# A nanobody against a pilus assembly protein from Acidobacteriota

An aspartate stood out on one helix of the target, a pilus assembly protein from Acidobacteriota, because all three CDRs of the starting nanobody converged on it. The structures and binding outcomes described here were all computed, and none was measured.

Target sequence: MEFLLSIMTVMFVLFWMWEGTMVVYTYSVLSDSAKEGVRYAMVHGPGNSNCSGPAPSTSSACPDPSADNVAAVVKDYAGYSFHNLSAMQVAVSYPDSTNAASNRVRVVVNYDFVPYIKLPWNPPHLKAVADGRVVN

Starting nanobody: QVQLQESGGGLVQPGGSLRLSCAASGSTSGISYMGWYRQAPGKQRELVAAIYGGGPIDYADSVKGRFTISRDNAKNTVYLQMNSLKPEDTAVYYCTALDRRDYRHYWGQGTQVTVSS

Structure prediction before any mutation:
Amino acid sequence: MEFLLSIMTVMFVLFWMWEGTMVVYTYSVLSDSAKEGVRYAMVHGPGNSNCSGPAPSTSSACPDPSADNVAAVVKDYAGYSFHNLSAMQVAVSYPDSTNAASNRVRVVVNYDFVPYIKLPWNPPHLKAVADGRVVN
Amino acid sequence: QVQLQESGGGLVQPGGSLRLSCAASGSTSGISYMGWYRQAPGKQRELVAAIYGGGPIDYADSVKGRFTISRDNAKNTVYLQMNSLKPEDTAVYYCTALDRRDYRHYWGQGTQVTVSS
Repeated sequence: MEFLLSIMTVMFVLFWMWEGTMVVYTYSVLSDSAKEGVRYAMVHGPGNSNCSGPAPSTSSACPDPSADNVAAVVKDYAGYSFHNLSAMQVAVSYPDSTNAASNRVRVVVNYDFVPYIKLPWNPPHLKAVADGRVVN
Repeated sequence: QVQLQESGGGLVQPGGSLRLSCAASGSTSGISYMGWYRQAPGKQRELVAAIYGGGPIDYADSVKGRFTISRDNAKNTVYLQMNSLKPEDTAVYYCTALDRRDYRHYWGQGTQVTVSS
């Protein structure tokens, strides 16, 4: 009786530690991916012929006005760590309305974490945010 | 430095199938992401399917179960098998690739796919 309860207690603690490690690892990947997307967007402002985001002038609109290329960079980076990206949602925004130099770009990555062990509470929804300013 | 050549588009009846090919040439050693976008007349360009450098595949909800993307890394070629085609799939299909070493996206010229009865 006591030996079985001790083993069950130890296994429970180990599984909890494992789940916590996976959550931290997952968040680290999401954060790094968001930063990679910002790094791409910072050098793809209106001075780049291959620019992304909403340009300041309609006569110089970017080839990628909805910043789909930025989202692709984020997912491509995350794809080296995650086998399935379906739980991952990437939102790219320009809080200053355009991608002009010195304007902000923000990448938000949401991820619906699926725990190995079903727990009595809802699984965490992970969110990573990266900000930067357009250089060119 | 990277050139993308699409092929395989055309006219097909509803319920038919097409297979698109996109071959990358030039300085292809940095290519990680390859995929397909489409643009219907008067609509914004949308993702159809992508295969990322690490291996994961992403599909638009409207094409899941009907389209299959695959990649031959030795030839730097990506394929899009389109089955059960619908008139709504009518668009110009563009191949795209990301070269992570120079941070450039490359786009093909596009191939027309028309689904009509």

Numbering runs sequentially along each chain, without an antibody numbering scheme. The aspartate was the target's Asp76. From the nanobody, it received hydrogen bonds from Ser32 and the backbone of Gly53, formed a salt bridge with Arg100, and lay against Tyr33 and Tyr52.

To one side, CDR2 covered the target's Lys75, Gly79, His83 and Leu85. To the other, CDR3 reached the target's helical Glu36, Tyr40, Val43, Asn69 and Val73, and its loop residues His44 and Asn50. Each variant was made from the working design, the best one so far, and compared with it.

## D58E

With D58E in CDR2, the predicted association with the target improved. The binder's Asp58 had formed a salt bridge with the target's Lys75, and glutamate kept that bridge while also packing against the lysine. The extra methylene probably let it lie along the side chain without giving up the charge pairing. Elsewhere, the binder's Arg104 came to rest against the target's Asn50. D58E was carried forward in the working design.

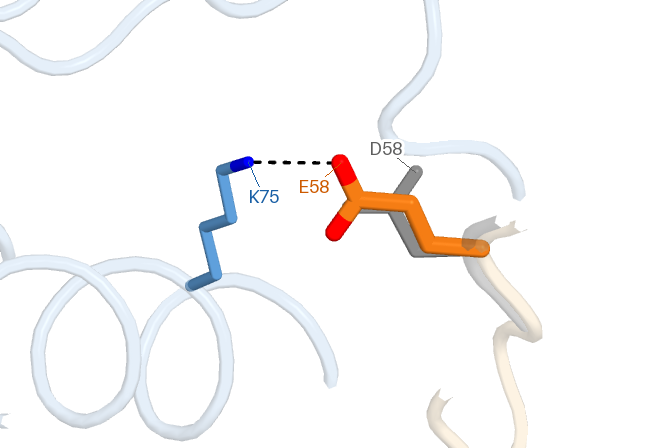
D58E is shown beside Lys75, with the old side chain in gray, the new one in orange and target residues in blue. Dashes in these pictures mark polar contacts in a single prediction; only those that persist from model to model count as bonds in the text.

## R104Q

R104Q, in CDR3, made for an essentially unchanged binder in the prediction. Arginine had packed against Asn50 in a target loop, and glutamine did the same while adding a hydrogen bond to it. A bond at a flexible loop may do little more than replace one to water. The working design kept Arg104.

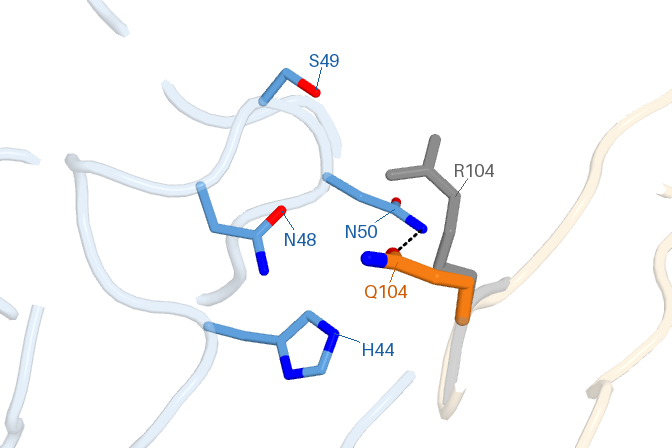
R104Q is shown with the target's His44, Asn48, Ser49 and Asn50.

## S32R

With S32R in CDR1, the predicted affinity fell sharply. In the working design, the serine hydroxyl hydrogen-bonded to the target's Asp76 and Tyr80. Arginine might seem a natural partner for an aspartate, but the variant could not be placed reliably on the target. The long side chain probably had no room where serine had fitted.

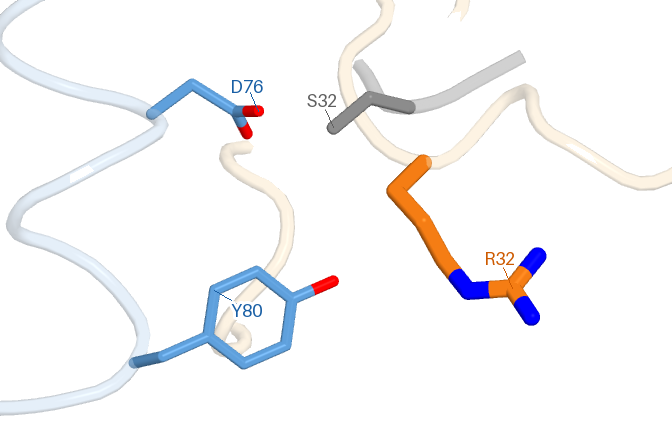
S32R is shown with the target's Asp76 and Tyr80.

## Y52M

Y52M, in CDR2, was predicted to hold the target more weakly. Methionine still lay against the target's Lys75, Asp76 and Leu85, as tyrosine had. The losses appeared in CDR3, where the binder's Arg100 gave up its salt bridges to Glu36 and Asp76, and its Tyr103 lost a hydrogen bond to the backbone of the target's Tyr40. Tyrosine may therefore have helped set how the whole nanobody sat.

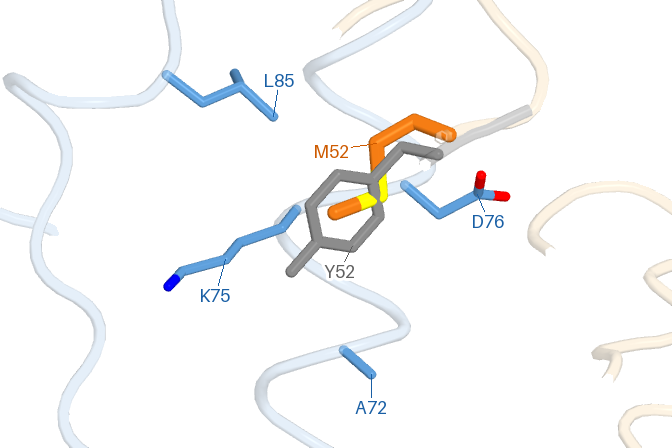
Y52M is shown with the target's Ala72, Lys75, Asp76 and Leu85.

## R100D

R100D, in CDR3, was a large predicted impairment. Arginine had paired with the target's Glu36 and Asp76, whereas aspartate put a negative charge close to Asp76. The binder's Tyr103 also lost its hold on Val43 and the Tyr40 backbone, and Arg104 left Asn50. Replacing attraction with repulsion at this acidic patch probably unsettled the rest of the loop.

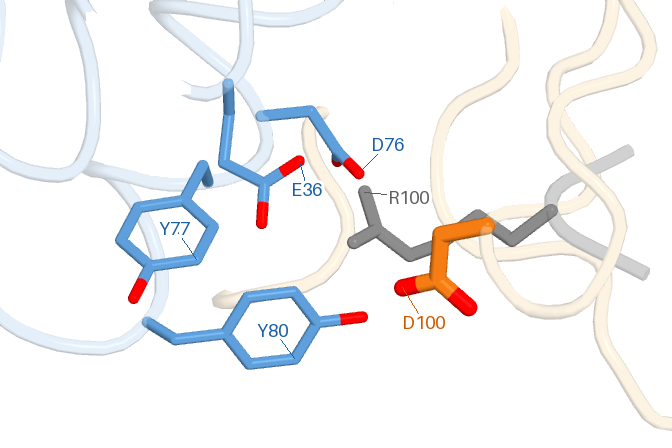
R100D is shown with the target's Glu36, Asp76, Tyr77 and Tyr80.

## Y52Q

With Y52Q, the modelled association deteriorated badly. No convincing binding arrangement emerged, so there were no new contacts to compare with the old. A flexible, polar amide was presumably a poor substitute for the broad tyrosine face that had covered the target's Lys75, Asp76 and Leu85.

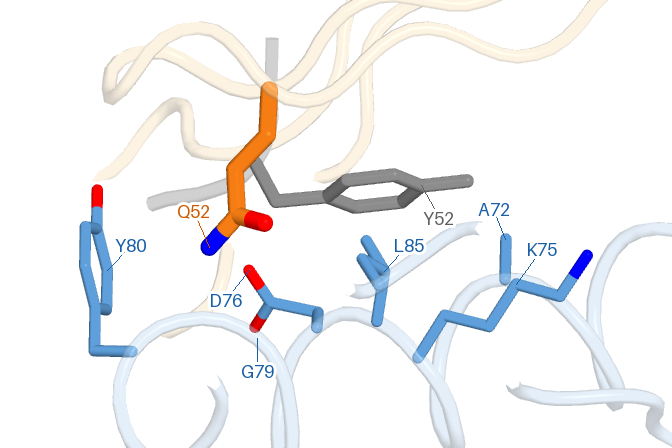
Y52Q is shown with target residues including Lys75, Asp76 and Leu85.

## Y33P

Y33P made for a much worse binder by prediction. This CDR1 tyrosine had rested on the target's helix at Ala72 and Asp76, and the proline variant found no dependable placement. Proline removes both the aromatic surface and a backbone NH, and it constrains the chain immediately after the binder's Ser32. Any of these could have contributed.

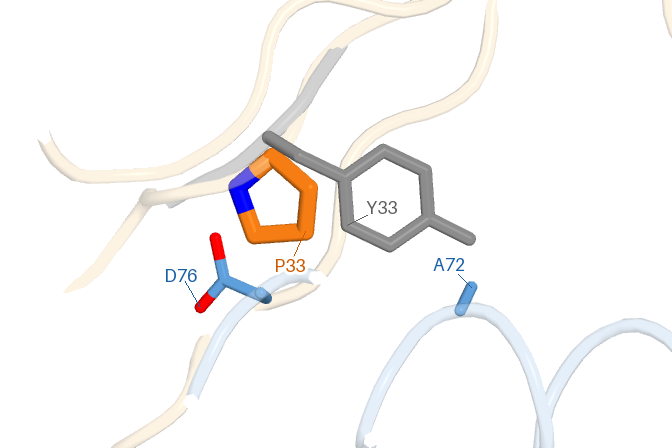
Y33P is shown with the target's Ala72 and Asp76.

## P56I

With P56I in CDR2, the computed affinity fell. Proline had nestled against the target's Gly79, His83 and Leu85, where the helix gives way to a loop. Isoleucine kept Gly79 but exchanged the others for Ser86. In CDR3, Tyr103 gained a hydrogen bond to the backbone of the target's Glu36, while Arg104 lost Asn50. The compact ring seemed to suit this corner better than a branched chain.

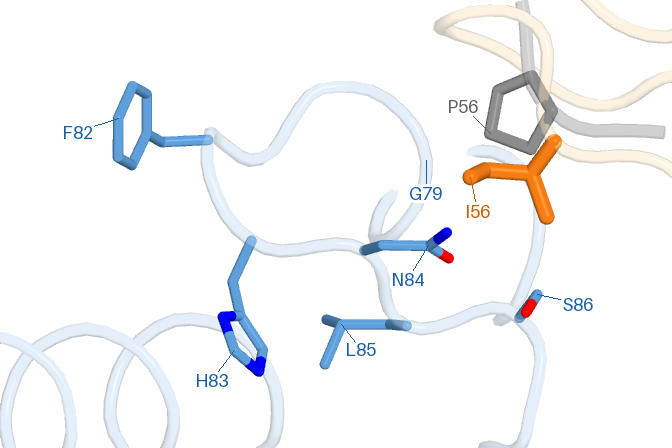
P56I is shown with target residues including Gly79, His83, Leu85 and Ser86.

## G54Y

G54Y, also in CDR2, was expected to grip the target far more weakly. Glycine had only grazed the target's Gly79 and Tyr80, which might suggest a gap worth filling, yet the tyrosine variant yielded no trustworthy complex. Either space was short or the loop needed a backbone conformation that glycine adopts most easily.

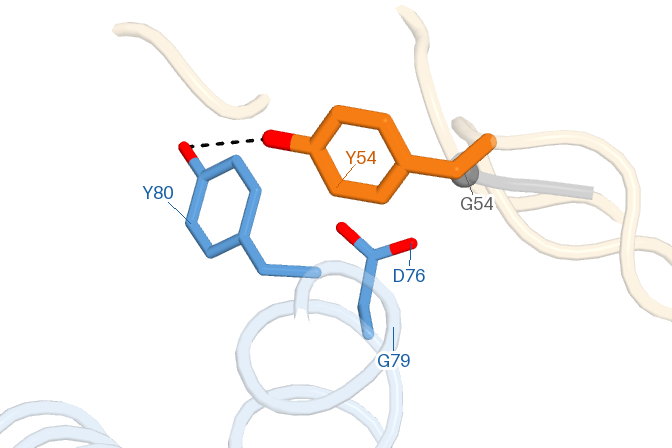
G54Y is shown with the target's Asp76, Gly79 and Tyr80.

## Y52F

Y52F came out of the calculation as an impairment. Phenylalanine preserved the packing on the target's Lys75, Asp76 and Leu85, although the binder's Tyr103 again lost its bond to the Tyr40 backbone. Only the hydroxyl had been removed, so a ring alone was apparently not enough. That hydroxyl had shown no hydrogen bond to the target, and the local contacts did not explain its value.

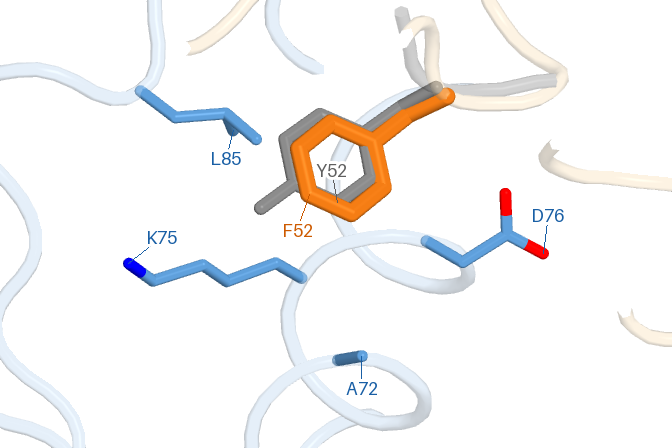
Y52F is shown with the target's Ala72, Lys75, Asp76 and Leu85.

## S32Y

With S32Y, the predicted association worsened greatly, and the nanobody could not be docked with any assurance. Tyrosine retains a hydroxyl but carries it much farther from the backbone than serine does. It probably could not reproduce the close hydrogen bonds to the target's Asp76 and Tyr80.

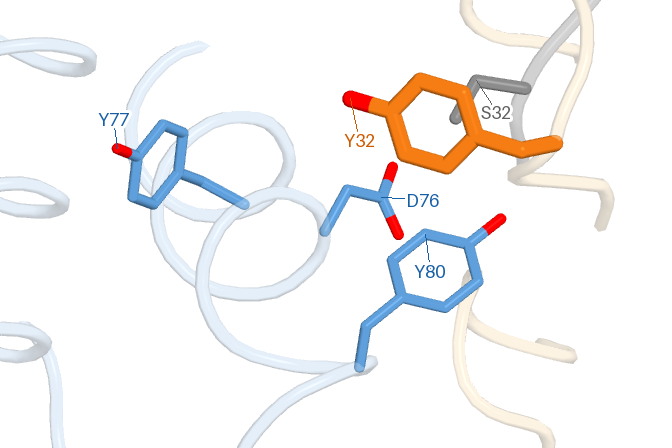
S32Y is shown with the target's Asp76, Tyr77 and Tyr80.

## G54D

G54D gave a far poorer binder in the model. Aspartate packed against the target's Tyr80, which glycine had merely brushed, so the added contact did not account for the result. With tyrosine also disfavored here, the simplest inference was that this stretch of CDR2 depended on glycine's small size or backbone freedom.

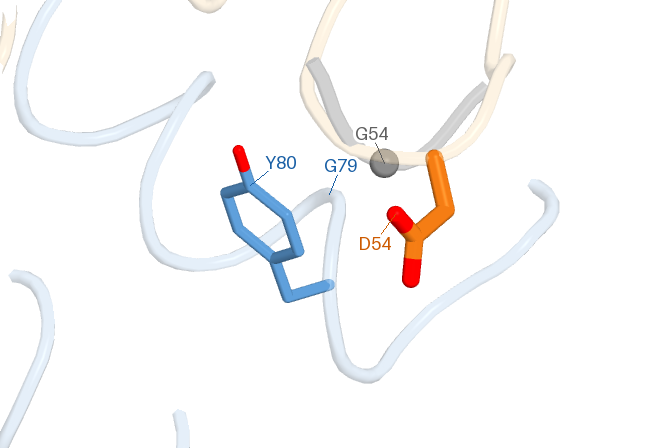
G54D is shown with the target's Gly79 and Tyr80.

## G53Y

With G53Y, the expected affinity dropped steeply, and no credible bound arrangement was found. The binder's Gly53 had hydrogen-bonded to the target's Asp76 through its backbone. Such a bond requires the main chain to approach closely, which a bulky ring probably prevented.

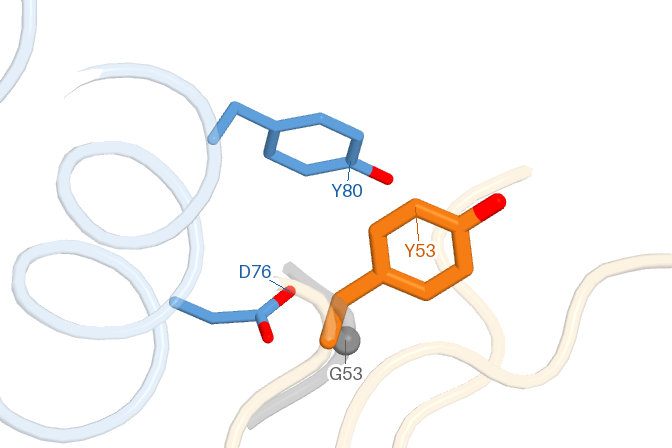
G53Y is shown with the target's Asp76 and Tyr80.

## Y52T

Y52T was computed to hold the target less tightly. The short threonine still touched Asp76 but no longer reached Lys75 or Leu85. The binder's Arg100 lost its salt bridges to Glu36 and Asp76 and packed on the target's Tyr80, while the binder's Trp107 gained a hydrogen bond to Asn69. As with the other replacements here, the interface seemed to need the whole tyrosine.

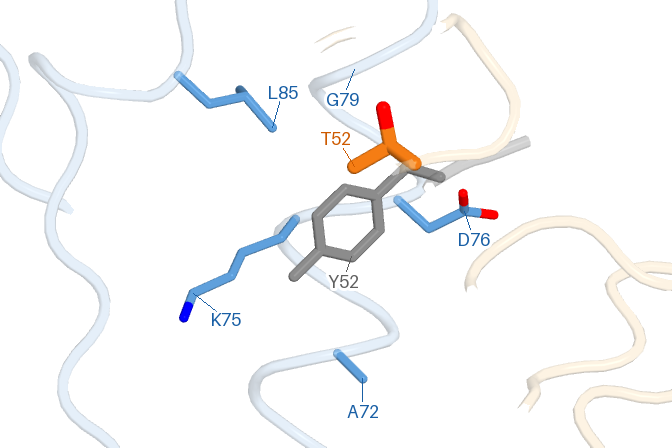
Y52T is shown with target residues including Lys75, Asp76 and Leu85.

## L98Q

L98Q, in CDR3, was a predicted setback. Leucine had packed on the target's Val73, whereas glutamine only skimmed Tyr40, Ala72 and Val73. The binder's Tyr103 lost its contacts with Val43 and the Tyr40 backbone, and Arg104 slipped off Asn50. A polar amide was probably ill suited to this largely nonpolar patch.

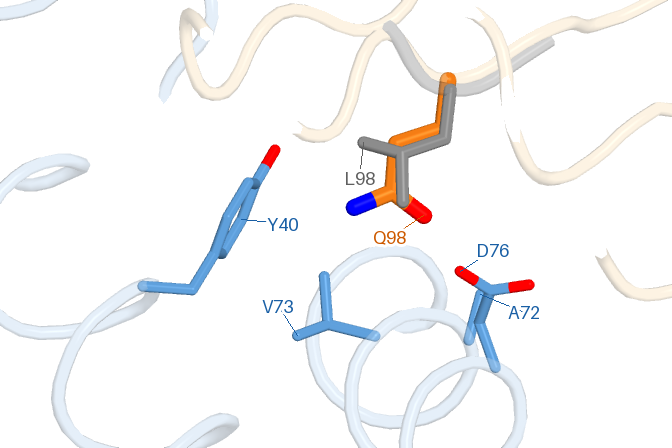
L98Q is shown with the target's Tyr40, Ala72, Val73 and Asp76.

## S32N

With S32N, the computed association deteriorated severely, and the position of the nanobody was left uncertain. Asparagine can hydrogen-bond and is only modestly larger than serine, yet it fared like arginine and tyrosine. This suggested a tight limit on size and geometry beside the target's Asp76 and Tyr80.

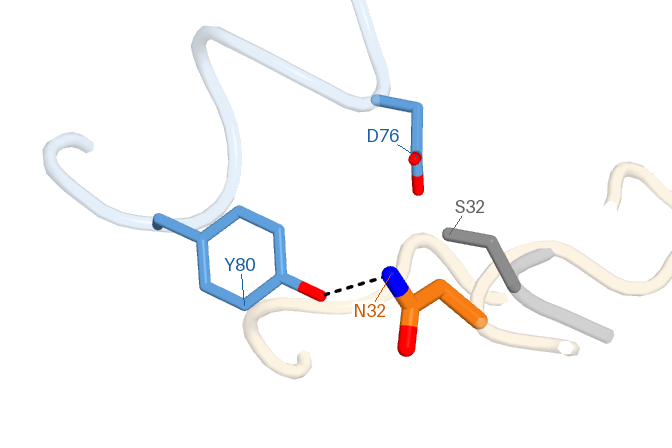
S32N is shown with the target's Asp76 and Tyr80.

## L98F

L98F made for a better predicted binder. Phenylalanine kept leucine's contact with the target's Val73 and extended the packing to Tyr40. The gain came even though the binder's Arg100 lost its salt bridge to Glu36. Taken with the glutamine variant, this suggested that the patch rewards a broad hydrophobic side chain. L98F was carried forward.

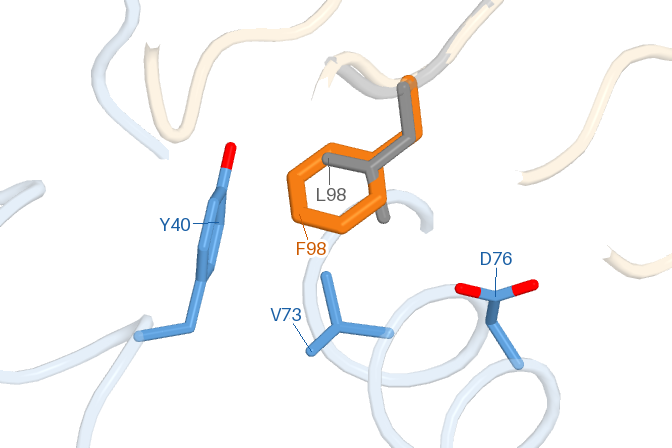
L98F is shown with the target's Tyr40, Val73 and Asp76.

## The D58E+L98F design

The best design overall was D58E+L98F. It was predicted to bind far better than the starting nanobody, although the modelled interface was only moderately certain.

Final nanobody: QVQLQESGGGLVQPGGSLRLSCAASGSTSGISYMGWYRQAPGKQRELVAAIYGGGPIEYADSVKGRFTISRDNAKNTVYLQMNSLKPEDTAVYYCTAFDRRDYRHYWGQGTQVTVSS

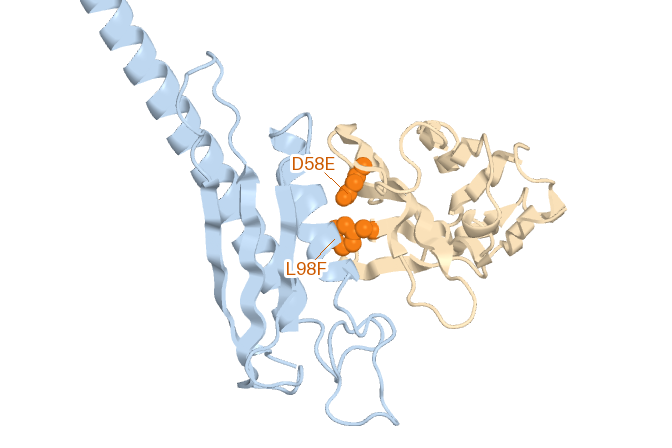
The whole final complex is shown with the target in pale blue, the binder in pale orange and the side chains that differ from the start as orange spheres.

## What this target wants from a binder

The predictions favored a close fit around the target's Asp76, with serine at binder position 32, glycine at 53 and 54, and tyrosine at 33 and 52. Proline at 56 suited the corner beside the target's His83 and Leu85. Modelled binding improved where an existing contact was extended, with glutamate at 58 lying along Lys75 and phenylalanine at 98 spanning Tyr40 and Val73.

Arginine was favored over aspartate at binder position 100, although in the final model it hydrogen-bonded to the target's Tyr80, so its original salt bridges may not be essential. Position 104 accepted arginine or glutamine. The binder's Tyr103 and His105 gripped the region around the target's Tyr40, and framework Arg45 paired with Asp64, but none of these was varied.

The predictions argued against larger side chains at binder positions 32, 53 and 54, proline at 33, a polar amide at 98 and a negative charge at 100. They also disfavored every replacement tried for Tyr52, even phenylalanine.